# Antibody mutations against an ATP-binding cassette domain-containing protein

Target, from Gammaproteobacteria: MKLERLRPLLGEPLSLEVPAGCTCFVRGPSGAGKSLLLRAVADLDPNEGEVFVGTLRRSRVPAHRWRRLAGYLPAESHWWEDRVGDHHSHWDLSLLERLGFGAEVLGWQVARLSTGERQRLALARLLSNEPAALLLDEPVANLDSANAERVVGVIRDYQENRRTPILWVSHGSENETTPCRGTLWLKKGRVVKLETAWN

Starting Fv, with heavy (HC) and light (LC) chains each numbered sequentially: VH: QVQLVESGGGVVQPGRSLRLSCAASGFTLNNNVMHWVRQAPGKGLEWVALIIPVLNDTYYSDSVKGRFTISRDNSKNTLYLQLKSLRPDDTAVYYCVGEYITDEGYYLEHWGQGTLVTVSS VL: DIQMTQSPSSLSASIGDRVTITCRASRHVDNDVNWYQHKPGRAPKLLIYEASNLHAGVPSRFSGSGSGTDFTFTISSLQPEDFATYYCQQLGPDSSAFGGGTKVDIK

Folding the sequences together gives this model.
């Protein structure tokens, strides 16, 4: 995944390449622009510059197709139907099991879900689109340690099997087992530090 | 152990130039925002300039803009401040300073001992 | 450039006193204010960052508060080693500014 002079809302242009199978963690204090960067890559807010996933250039891909390719998981998931199962035409039952759910969860009302359950099911829904890149906004922030480990394991296996490039917004304490990684530090919309171990 | 050592200070006449150096050890200039901060005799601290490593963006206080240039040499792990068109009010101890960033904030963590620049006719 | 107006410029205090120093920014700076201790012949030392976070190894008698434009630094019980000059600092992504300093003297 390649960012070319990408300018998020309230940010400065930045360029970054995240190799296939590698994760770039996005860190910085509150208000650094971490979520705005992910939203810019996903083309959800006004922005400038270009993004590539593999050979696909964002400016030459229809917006609805781009948002399936560059899978964005927001910190707070959005649900628009009454029941969980109605949010996607296909659900991977083995993925649901790995996230701590039986198949019966698809019949549950969204209103009865905890914040942690909503987030794990949002990840399952996102991965059902088979995205070519992942944009993860604090995917484990509201989870207990057991469920955080389930989510990290699922993301790691998805990345290994598909060589998925990932941008991962986190506080950095829960996630340092990937061998190909970098950390991008933001300060009020500006990249101030980049540490990489891409090989 | 982080160590920043400034050099290149001295006595110069107004209108002349100097180049200050800061040798870093235990701290990589390539990965961290670096600053110059000065203190005139009997005065407080004054921020002078910063350099951001990723894009080599440089920023200056209004008091030195257009006269001073901050730069670095990553192969030598050395920060520079080129002082041009020096004035008597540029007389100060000049500190090389390393910035740290965390998830909670950012601050000036590592300071050198300083090098004295005296601009006197 | 942002201006940081620090007061008082000096004060005299006894061991055990509560010391309060204020800083006002010329515009809104969120909580981007740090506090440093500076002793003659030594490099400045960070005490407080982002208005209220205590730096590692700094005694708990030091504290900071505020946001926006008005910031406060407090020493709850002054110790002999605390006689120094204190500075507030605004630190942004592309600029910085220090307050004029507060000299804390023995009296």
């Amino acid at each position: 995944m390649k960012l070319e002079r990408l300018r998020p809302l309230l940010g400065e242009p930045l360029s970054l390449e995240v190799p296939a199978g590698c994760t770039c963690f996005v860190r910085g204090p509150s208000g650094a622009g971490k979520s705005l960067l992910l939203r810019a890559v996903a083309d959800l807010d006004p922005n400038e510059g270009e993004v590539f996933v593999g050979t696909l250039r964002r400016s030459r891909v229809p917006a609805h197709r781009w948002r399936r390719l560059a899978g964005y998981l927001p910190a707070e998931s959005h649900w628009w139907e009454d029941r969980v199962g109605d949010h996607h035409s296909h659900w991977d039952l083995s993925l649901l099991e790995r996230l701590g759910f039986g198949a019966e969860v698809l019949g549950w009302q969204v209103a009865r879900l905890s914040t942690g359950e909503r987030q794990r099911l949002a990840l399952a829904r996102l991965l059902s689109n088979e995205p070519a890149a992942l944009l993860l906004d604090e995917p484990v922030a509201n989870l207990d340690s057991a469920n955080a480990e389930r989510v990290v394991g699922v993301i790691r296996d998805y990345q290994e099997n598909r060589r998925t490039p990932i941008l991962w917004v986190s506080h950095g304490s829960e996630n340092e087992t990937t061998p190909c990684r970098g950390t991008l530090w933001l300060k009020k919309g500006r990249v101030v530090k980049l540490e990489t171990a891409w090989n | 152990q982080v160590q920043l050592v400034e050099s290149g200070g001295g006595v110069v006449q107004p209108g002349r130039s100097l180049r200050l150096s800061c040798a870093a050890s235990g701290f990589t200039l390539n990965n961290n925002v670096m600053h110059w901060v000065r203190q005139a005799p009997g005065k407080g601290l004054e921020w002078v300039a910063l350099i951001i490593p990723v894009l080599n963006d440089t920023y200056y206080s209004d008091s030195v803009k257009g006269r001073f240039t901050i730069s670095r040499d990553n192969s030598k792990n050395t920060l520079y401040l080129q002082l041009k068109s020096l004035r008597p009010d540029d007389t100060a101890v000049y500190y090389c300073v390393g910035e740290y960033i965390t998830d909670e904030g950012y601050y000036l963590e590592h300071w050198g001992q300083g090098t004295l620049v005296t601009v006197s006719s | 450039d942002i201006q940081m107006t620090q007061s008082p410029s000096s004060l005299s205090a006894s061991i055990g006193d509560r010391v309060t120093i204020t800083c006002r920014a010329s515009r809104h700076v969120d909580n981007d204010v740090n506090w440093y201790q500076h002793k003659p012949g030594r490099a400045p030392k960070l005490l407080i960052y982002e208005a209220s976070n205590l730096h590692a190894g700094v005694p708990s008698r030091f504290s900071g508060s505020g946001s926006g434009t008005d910031f406060t630094f407090t020493i709850s019980s002054l110790q002999p080693e605390d006689f120094a000059t204190y500075y507030c600092q605004q630190l942004g992504p592309d600029s910085s500014a220090f307050g004029g300093g507060t000299k804390v003297d023995i009296k």

All structures and outcomes here are computed predictions, not laboratory measurements.

## HC V33I/Y106F

Problem: HC Val33 packs against target Val192, and HC Tyr106 against target Pro29 and Lys187. What does V33I/Y106F do?

Solution: The mutant is expected to be a stronger binder and becomes the reference. Ile33 stays on Val192, while Phe106 also reaches target Lys188. Both sites may favor hydrophobic side chains.

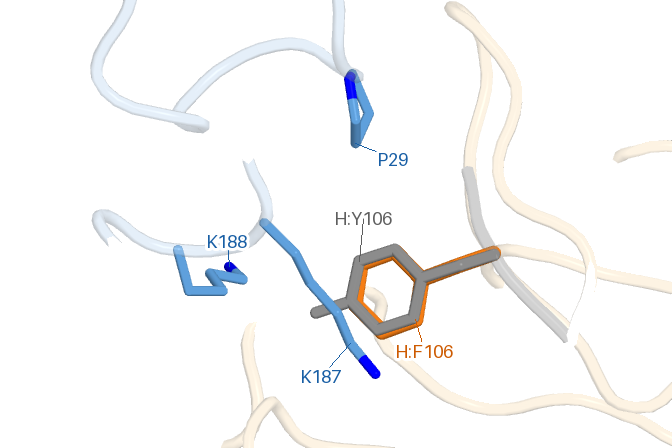
HC Y106F (old side chain gray, new orange) with target Pro29, Lys187 and Lys188 (blue). Throughout, dashed lines are the polar contacts of just the one model drawn; a bond that most other predictions lack is treated as absent in the text.

## HC N31D/L55R/T102R

Problem: HC Asn31 rests on target Lys193, HC Leu55 has no steady contact, and HC Thr102 grazes target Gly28, Pro29 and Trp185. How do these new charges fare?

Solution: They are predicted to be very harmful. No reliable pose emerges, leaving the cause unclear.

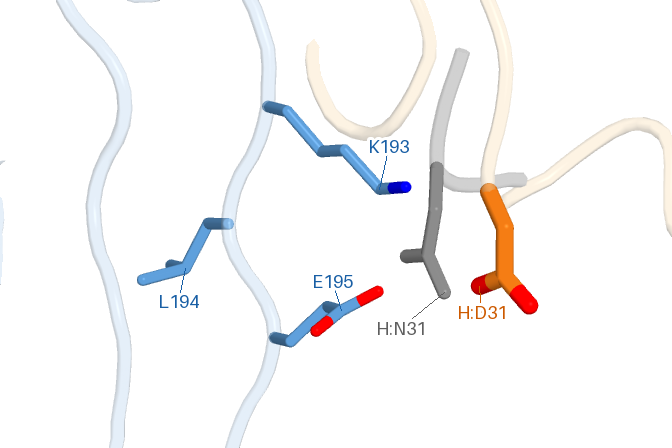
HC N31D with target Lys193, Leu194 and Glu195.

## HC N31Y/I33W/D103Y and LC D30S

Problem: HC Asn31 and Ile33 touch target Lys193 and Val192, while HC Asp103 and LC Asp30 form salt bridges with target Arg27 and Lys188. What follows from replacing them?

Solution: A far poorer predicted binder results, with uncertain placement. Lost charge pairing or crowding by aromatic rings could be responsible.

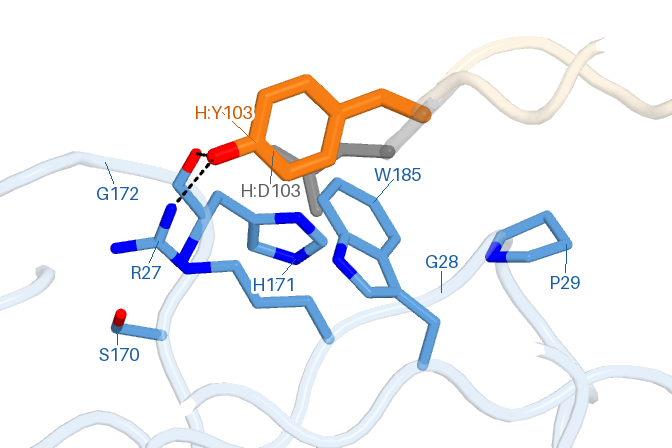
HC D103Y with target Arg27, His171 and Trp185.

## HC N31R/I101T/D103S

Problem: HC Asn31 meets target Lys193, HC Ile101 lies against target Pro29, Trp185 and Lys187, and HC Asp103 pairs with target Arg27. What does this mutant change?

Solution: It is expected to be a much weaker binder and has no dependable pose. It removes hydrophobic surface and an acid while adding positive charge near a lysine, any of which might hurt.

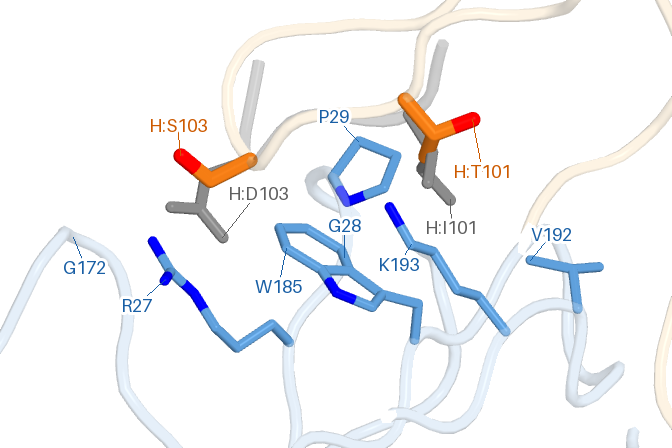
HC D103S/I101T, overlaid on the reference pose, with target Arg27, Pro29 and Trp185.

## HC N31D and LC S95G

Problem: HC Asn31 packs against target Lys193, whereas LC Ser95 makes no lasting contact. How do Asp and Gly compare?

Solution: The pair is predicted to be harmful. Asp31 only brushes Lys193, Gly95 stays unengaged, and HC Ile101 loses target Lys187. Nearby target Glu195 may discourage an acid, or glycine may loosen its loop.

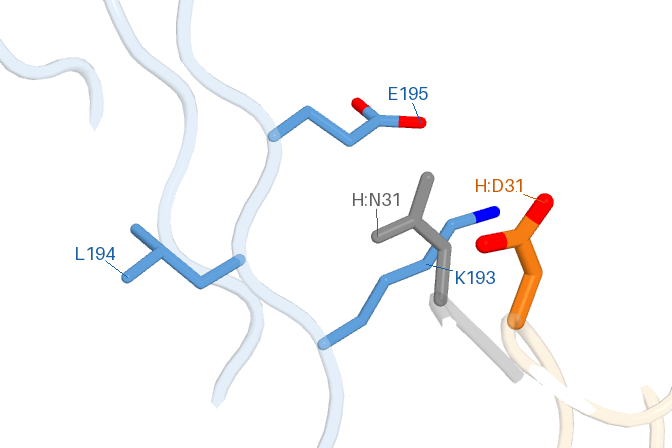
HC N31D with target Lys193 and Glu195.

## HC D103E and LC L91F/D94N

Problem: HC Asp103 and LC Asp94 pair with target Arg27 and Arg190, and LC Leu91 grazes target Lys187. What happens when all three change?

Solution: The mutant is a far poorer predicted binder, without a trustworthy pose. Neutral Asn94 cannot form a salt bridge, though the larger Glu103 or Phe91 may also matter.

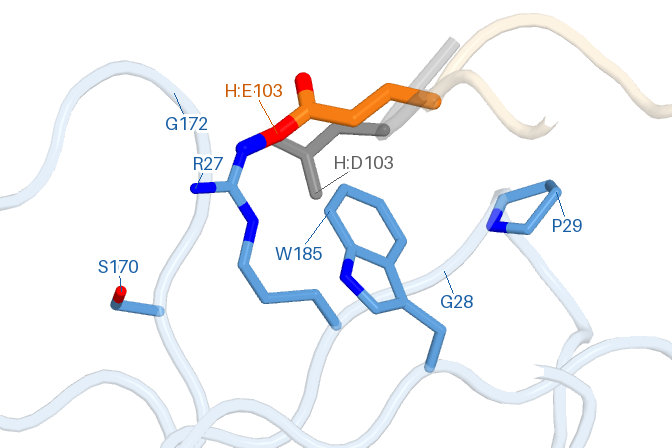
HC D103E with target Arg27, Pro29 and Trp185.

## HC N32F/V54A/L55R/T102R

Problem: HC Val54 lies along target Val191, Val192 and Lys193. HC Asn32 skims Lys193, HC Thr102 skims target Gly28, Pro29 and Trp185, and HC Leu55 has no steady partner. What is the combined effect?

Solution: It is predicted to be helpful, making this the reference. Ala54 keeps the packing and adds a backbone-to-backbone hydrogen bond with Val192, perhaps because a smaller residue lets the chains approach. HC Asn31 hydrogen-bonds to Lys193, and HC Ile101 trades target Pro29 and Lys187 for Val192 and Lys193. Phe32 has no steady contact, and the new arginines touch only lightly.

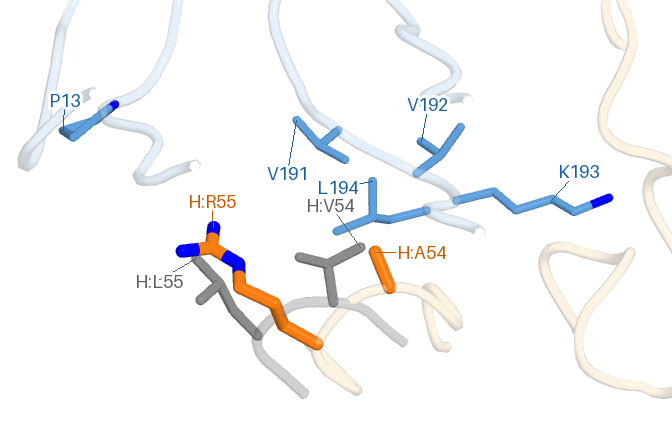
HC V54A/L55R with target Pro13, Val191, Val192 and Lys193.

## HC R102Y/D103L and LC P93A

Problem: HC Arg102 brushes target Gly28, Pro29 and Trp185, HC Asp103 pairs with target Arg27, and LC Pro93 rests on target Lys188. How does this mutant compare?

Solution: Expect a much weaker binder, with no confidently placed complex. Leucine cannot balance Arg27's charge, and losing proline may relax the LC loop.

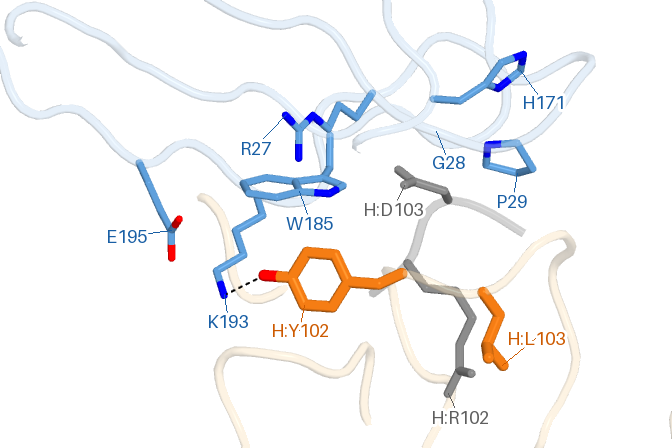
HC R102Y/D103L with target Arg27, Trp185 and Lys193.

## HC D103F/G105Q/F106Y

Problem: HC Asp103 bridges to target Arg27, HC Gly105 grazes target Pro29, and HC Phe106 covers Pro29 and target Lys187. What do larger residues do?

Solution: Together they are predicted to be very harmful, and the pose is unresolved. The starting design accommodates Tyr106, so the missing acid or added bulk at 105 seems likelier to blame.

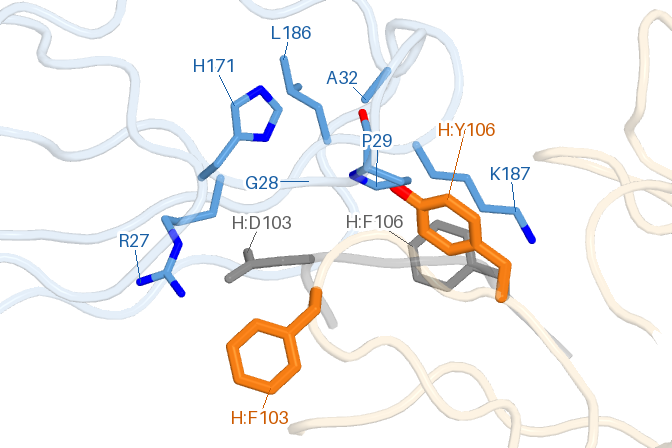
HC F106Y/D103F, overlaid on the reference pose, with target Arg27, Pro29 and Lys187.

## HC A54V/D103E

Problem: HC Ala54 packs along target Val191 to Lys193 and hydrogen-bonds to Val192's backbone, while HC Asp103 pairs with target Arg27. What comes of enlarging both?

Solution: This is a poorer predicted binder. Glu103 keeps the salt bridge and adds contacts, including a hydrogen bond to target His171, but Val54 loses the backbone bond. Valine may hold the chains apart, or glutamate may fit less comfortably.

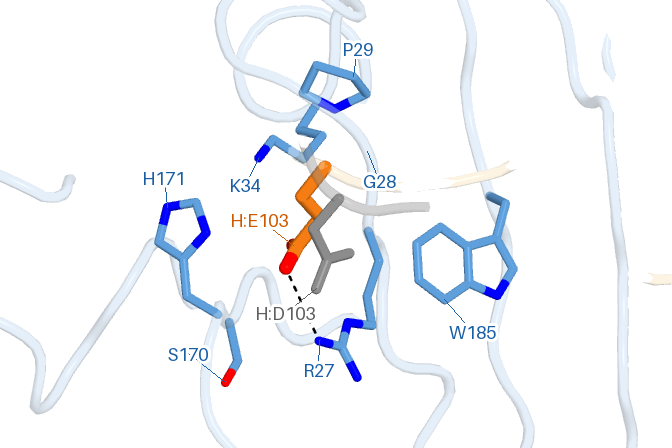
HC D103E with target Arg27, His171 and Trp185.

## HC I52L/G105I

Problem: HC Ile52 sits on target Val192, and HC Gly105 just reaches target Pro29. How do Leu and Ile fare?

Solution: The mutant is expected to be a far weaker binder and lacks a reliable pose. Position 105 may have little room, or leucine's branching may suit Val192 poorly.

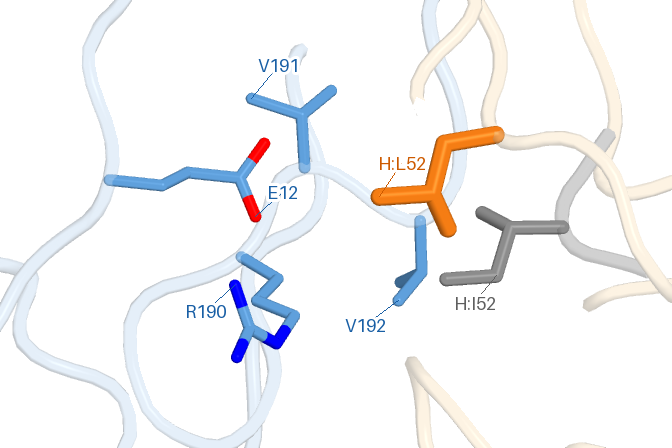
HC I52L with target Arg190, Val191 and Val192.

## HC P53I and LC E50I

Problem: HC Pro53 grazes target Val192, and LC Glu50 has no stable contact. What do isoleucines do here?

Solution: They are predicted to be harmless but bring no gain, so the reference stays. Neither engages the target steadily. HC Ala54 loses target Val191 and Val192, backbone bond included, while HC Arg55 packs against both and hydrogen-bonds to Val191's backbone, possibly compensating.

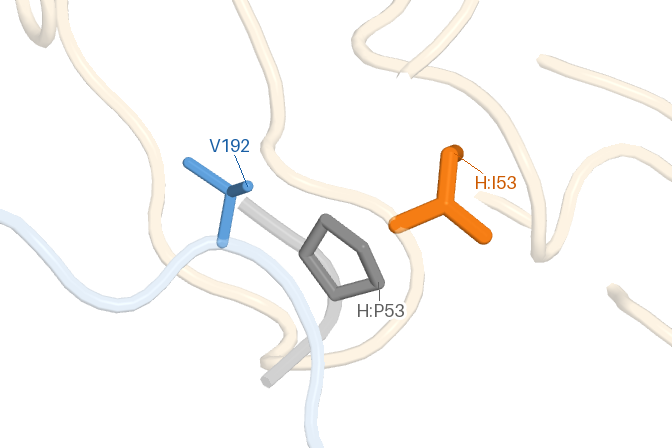
HC P53I with target Val192.

## HC Y100E/E109D and LC L91I

Problem: HC Tyr100 and Glu109 make no steady target contact, and LC Leu91 brushes target Lys187. What results from these mutations?

Solution: The mutant is a better predicted binder and takes over as the reference. Its contacts are essentially unchanged and do not explain why. Extra negative charge might complement this basic surface.

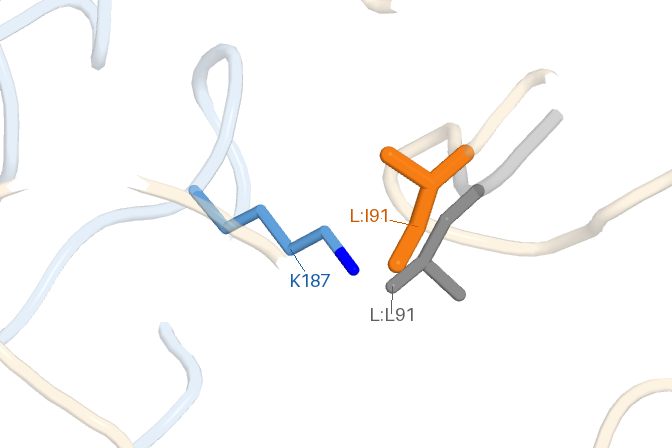
LC L91I with target Lys187.

## HC R102E/D103T/F106H and LC D94N

Problem: HC Arg102 grazes target Gly28, Pro29 and Trp185, and HC Phe106 covers Pro29 and target Lys187. HC Asp103 and LC Asp94 pair with target Arg27 and Arg190. How does this set fare?

Solution: It is predicted to be very harmful. Glu102 gains a salt bridge to target Lys193, but Thr103 loses Arg27, His106 shifts to target Lys188, and Asn94 only hydrogen-bonds to Arg190. The new pairing apparently cannot offset these losses.

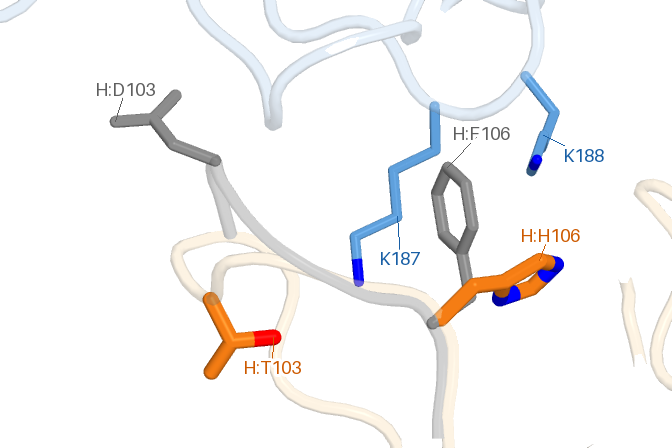
HC D103T/F106H with target Lys187 and Lys188, the reference overlaid on the mutant's pose.

## HC Y59Q/E99W and LC P93D/D94Y

Problem: HC Tyr59 hydrogen-bonds to target Arg190, and LC Pro93 rests on target Lys188. HC Glu99 and LC Asp94 pair with target Lys187 and Arg190. What if all are replaced?

Solution: A much weaker binder is expected, with no convincing pose. Swapping salt-bridging acids for bulky aromatics plausibly contributes.

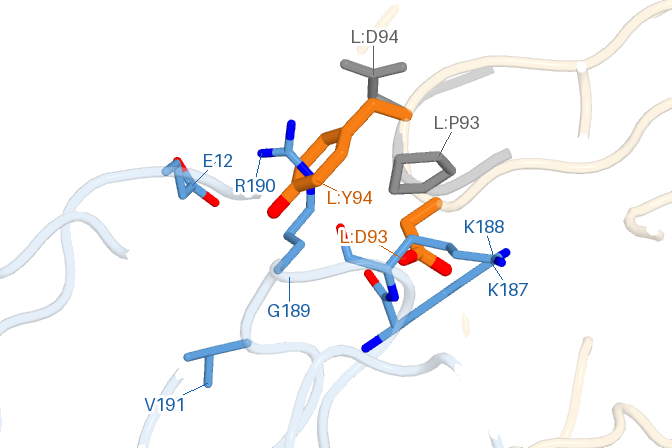
LC P93D/D94Y, overlaid on the reference pose, with target Lys187, Lys188 and Arg190.

## What the target wants

The best design carries HC N32F/V33I/V54A/L55R/Y100E/T102R/Y106F/E109D and LC L91I. It is a far better predicted binder than the start, with a confidently modelled interface.

Final sequence: VH: QVQLVESGGGVVQPGRSLRLSCAASGFTLNNFIMHWVRQAPGKGLEWVALIIPARNDTYYSDSVKGRFTISRDNSKNTLYLQLKSLRPDDTAVYYCVGEEIRDEGFYLDHWGQGTLVTVSS VL: DIQMTQSPSSLSASIGDRVTITCRASRHVDNDVNWYQHKPGRAPKLLIYEASNLHAGVPSRFSGSGSGTDFTFTISSLQPEDFATYYCQQIGPDSSAFGGGTKVDIK

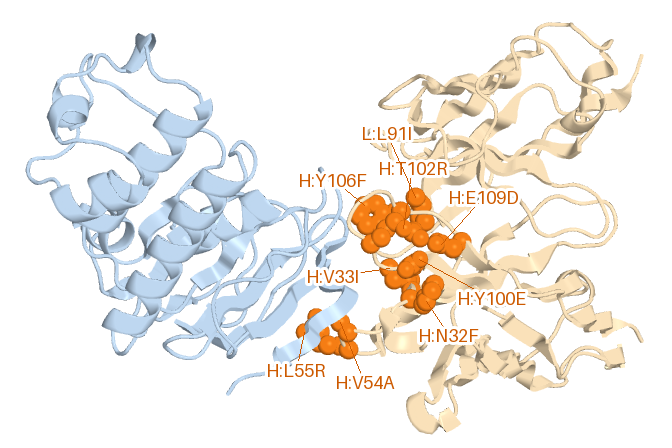
The final complex, with the target pale blue, the binder pale orange and mutated side chains as orange spheres.

The predictions favor acids facing the target's basic residues: HC Asp103 at Arg27, HC Glu99 at Lys187, LC Asp30 and Asp32 at Lys188, and LC Asp94 at Arg190. They favor neutral hydrogen-bonding side chains at HC Asn31 and Tyr59, facing target Lys193 and Arg190.

Hydrophobic packing completes the modelled interface: HC Ile33, Ile52, Ile101 and the small Ala54 around target Val192, HC Phe106 on target Pro29 and Lys187, and LC Pro93 on target Lys188.

The predictions argue against replacing HC Asp103 or Asn31, neutralizing LC Asp94, or enlarging HC Gly105. Every mutant combines several mutations, however, so each single-position preference remains an inference.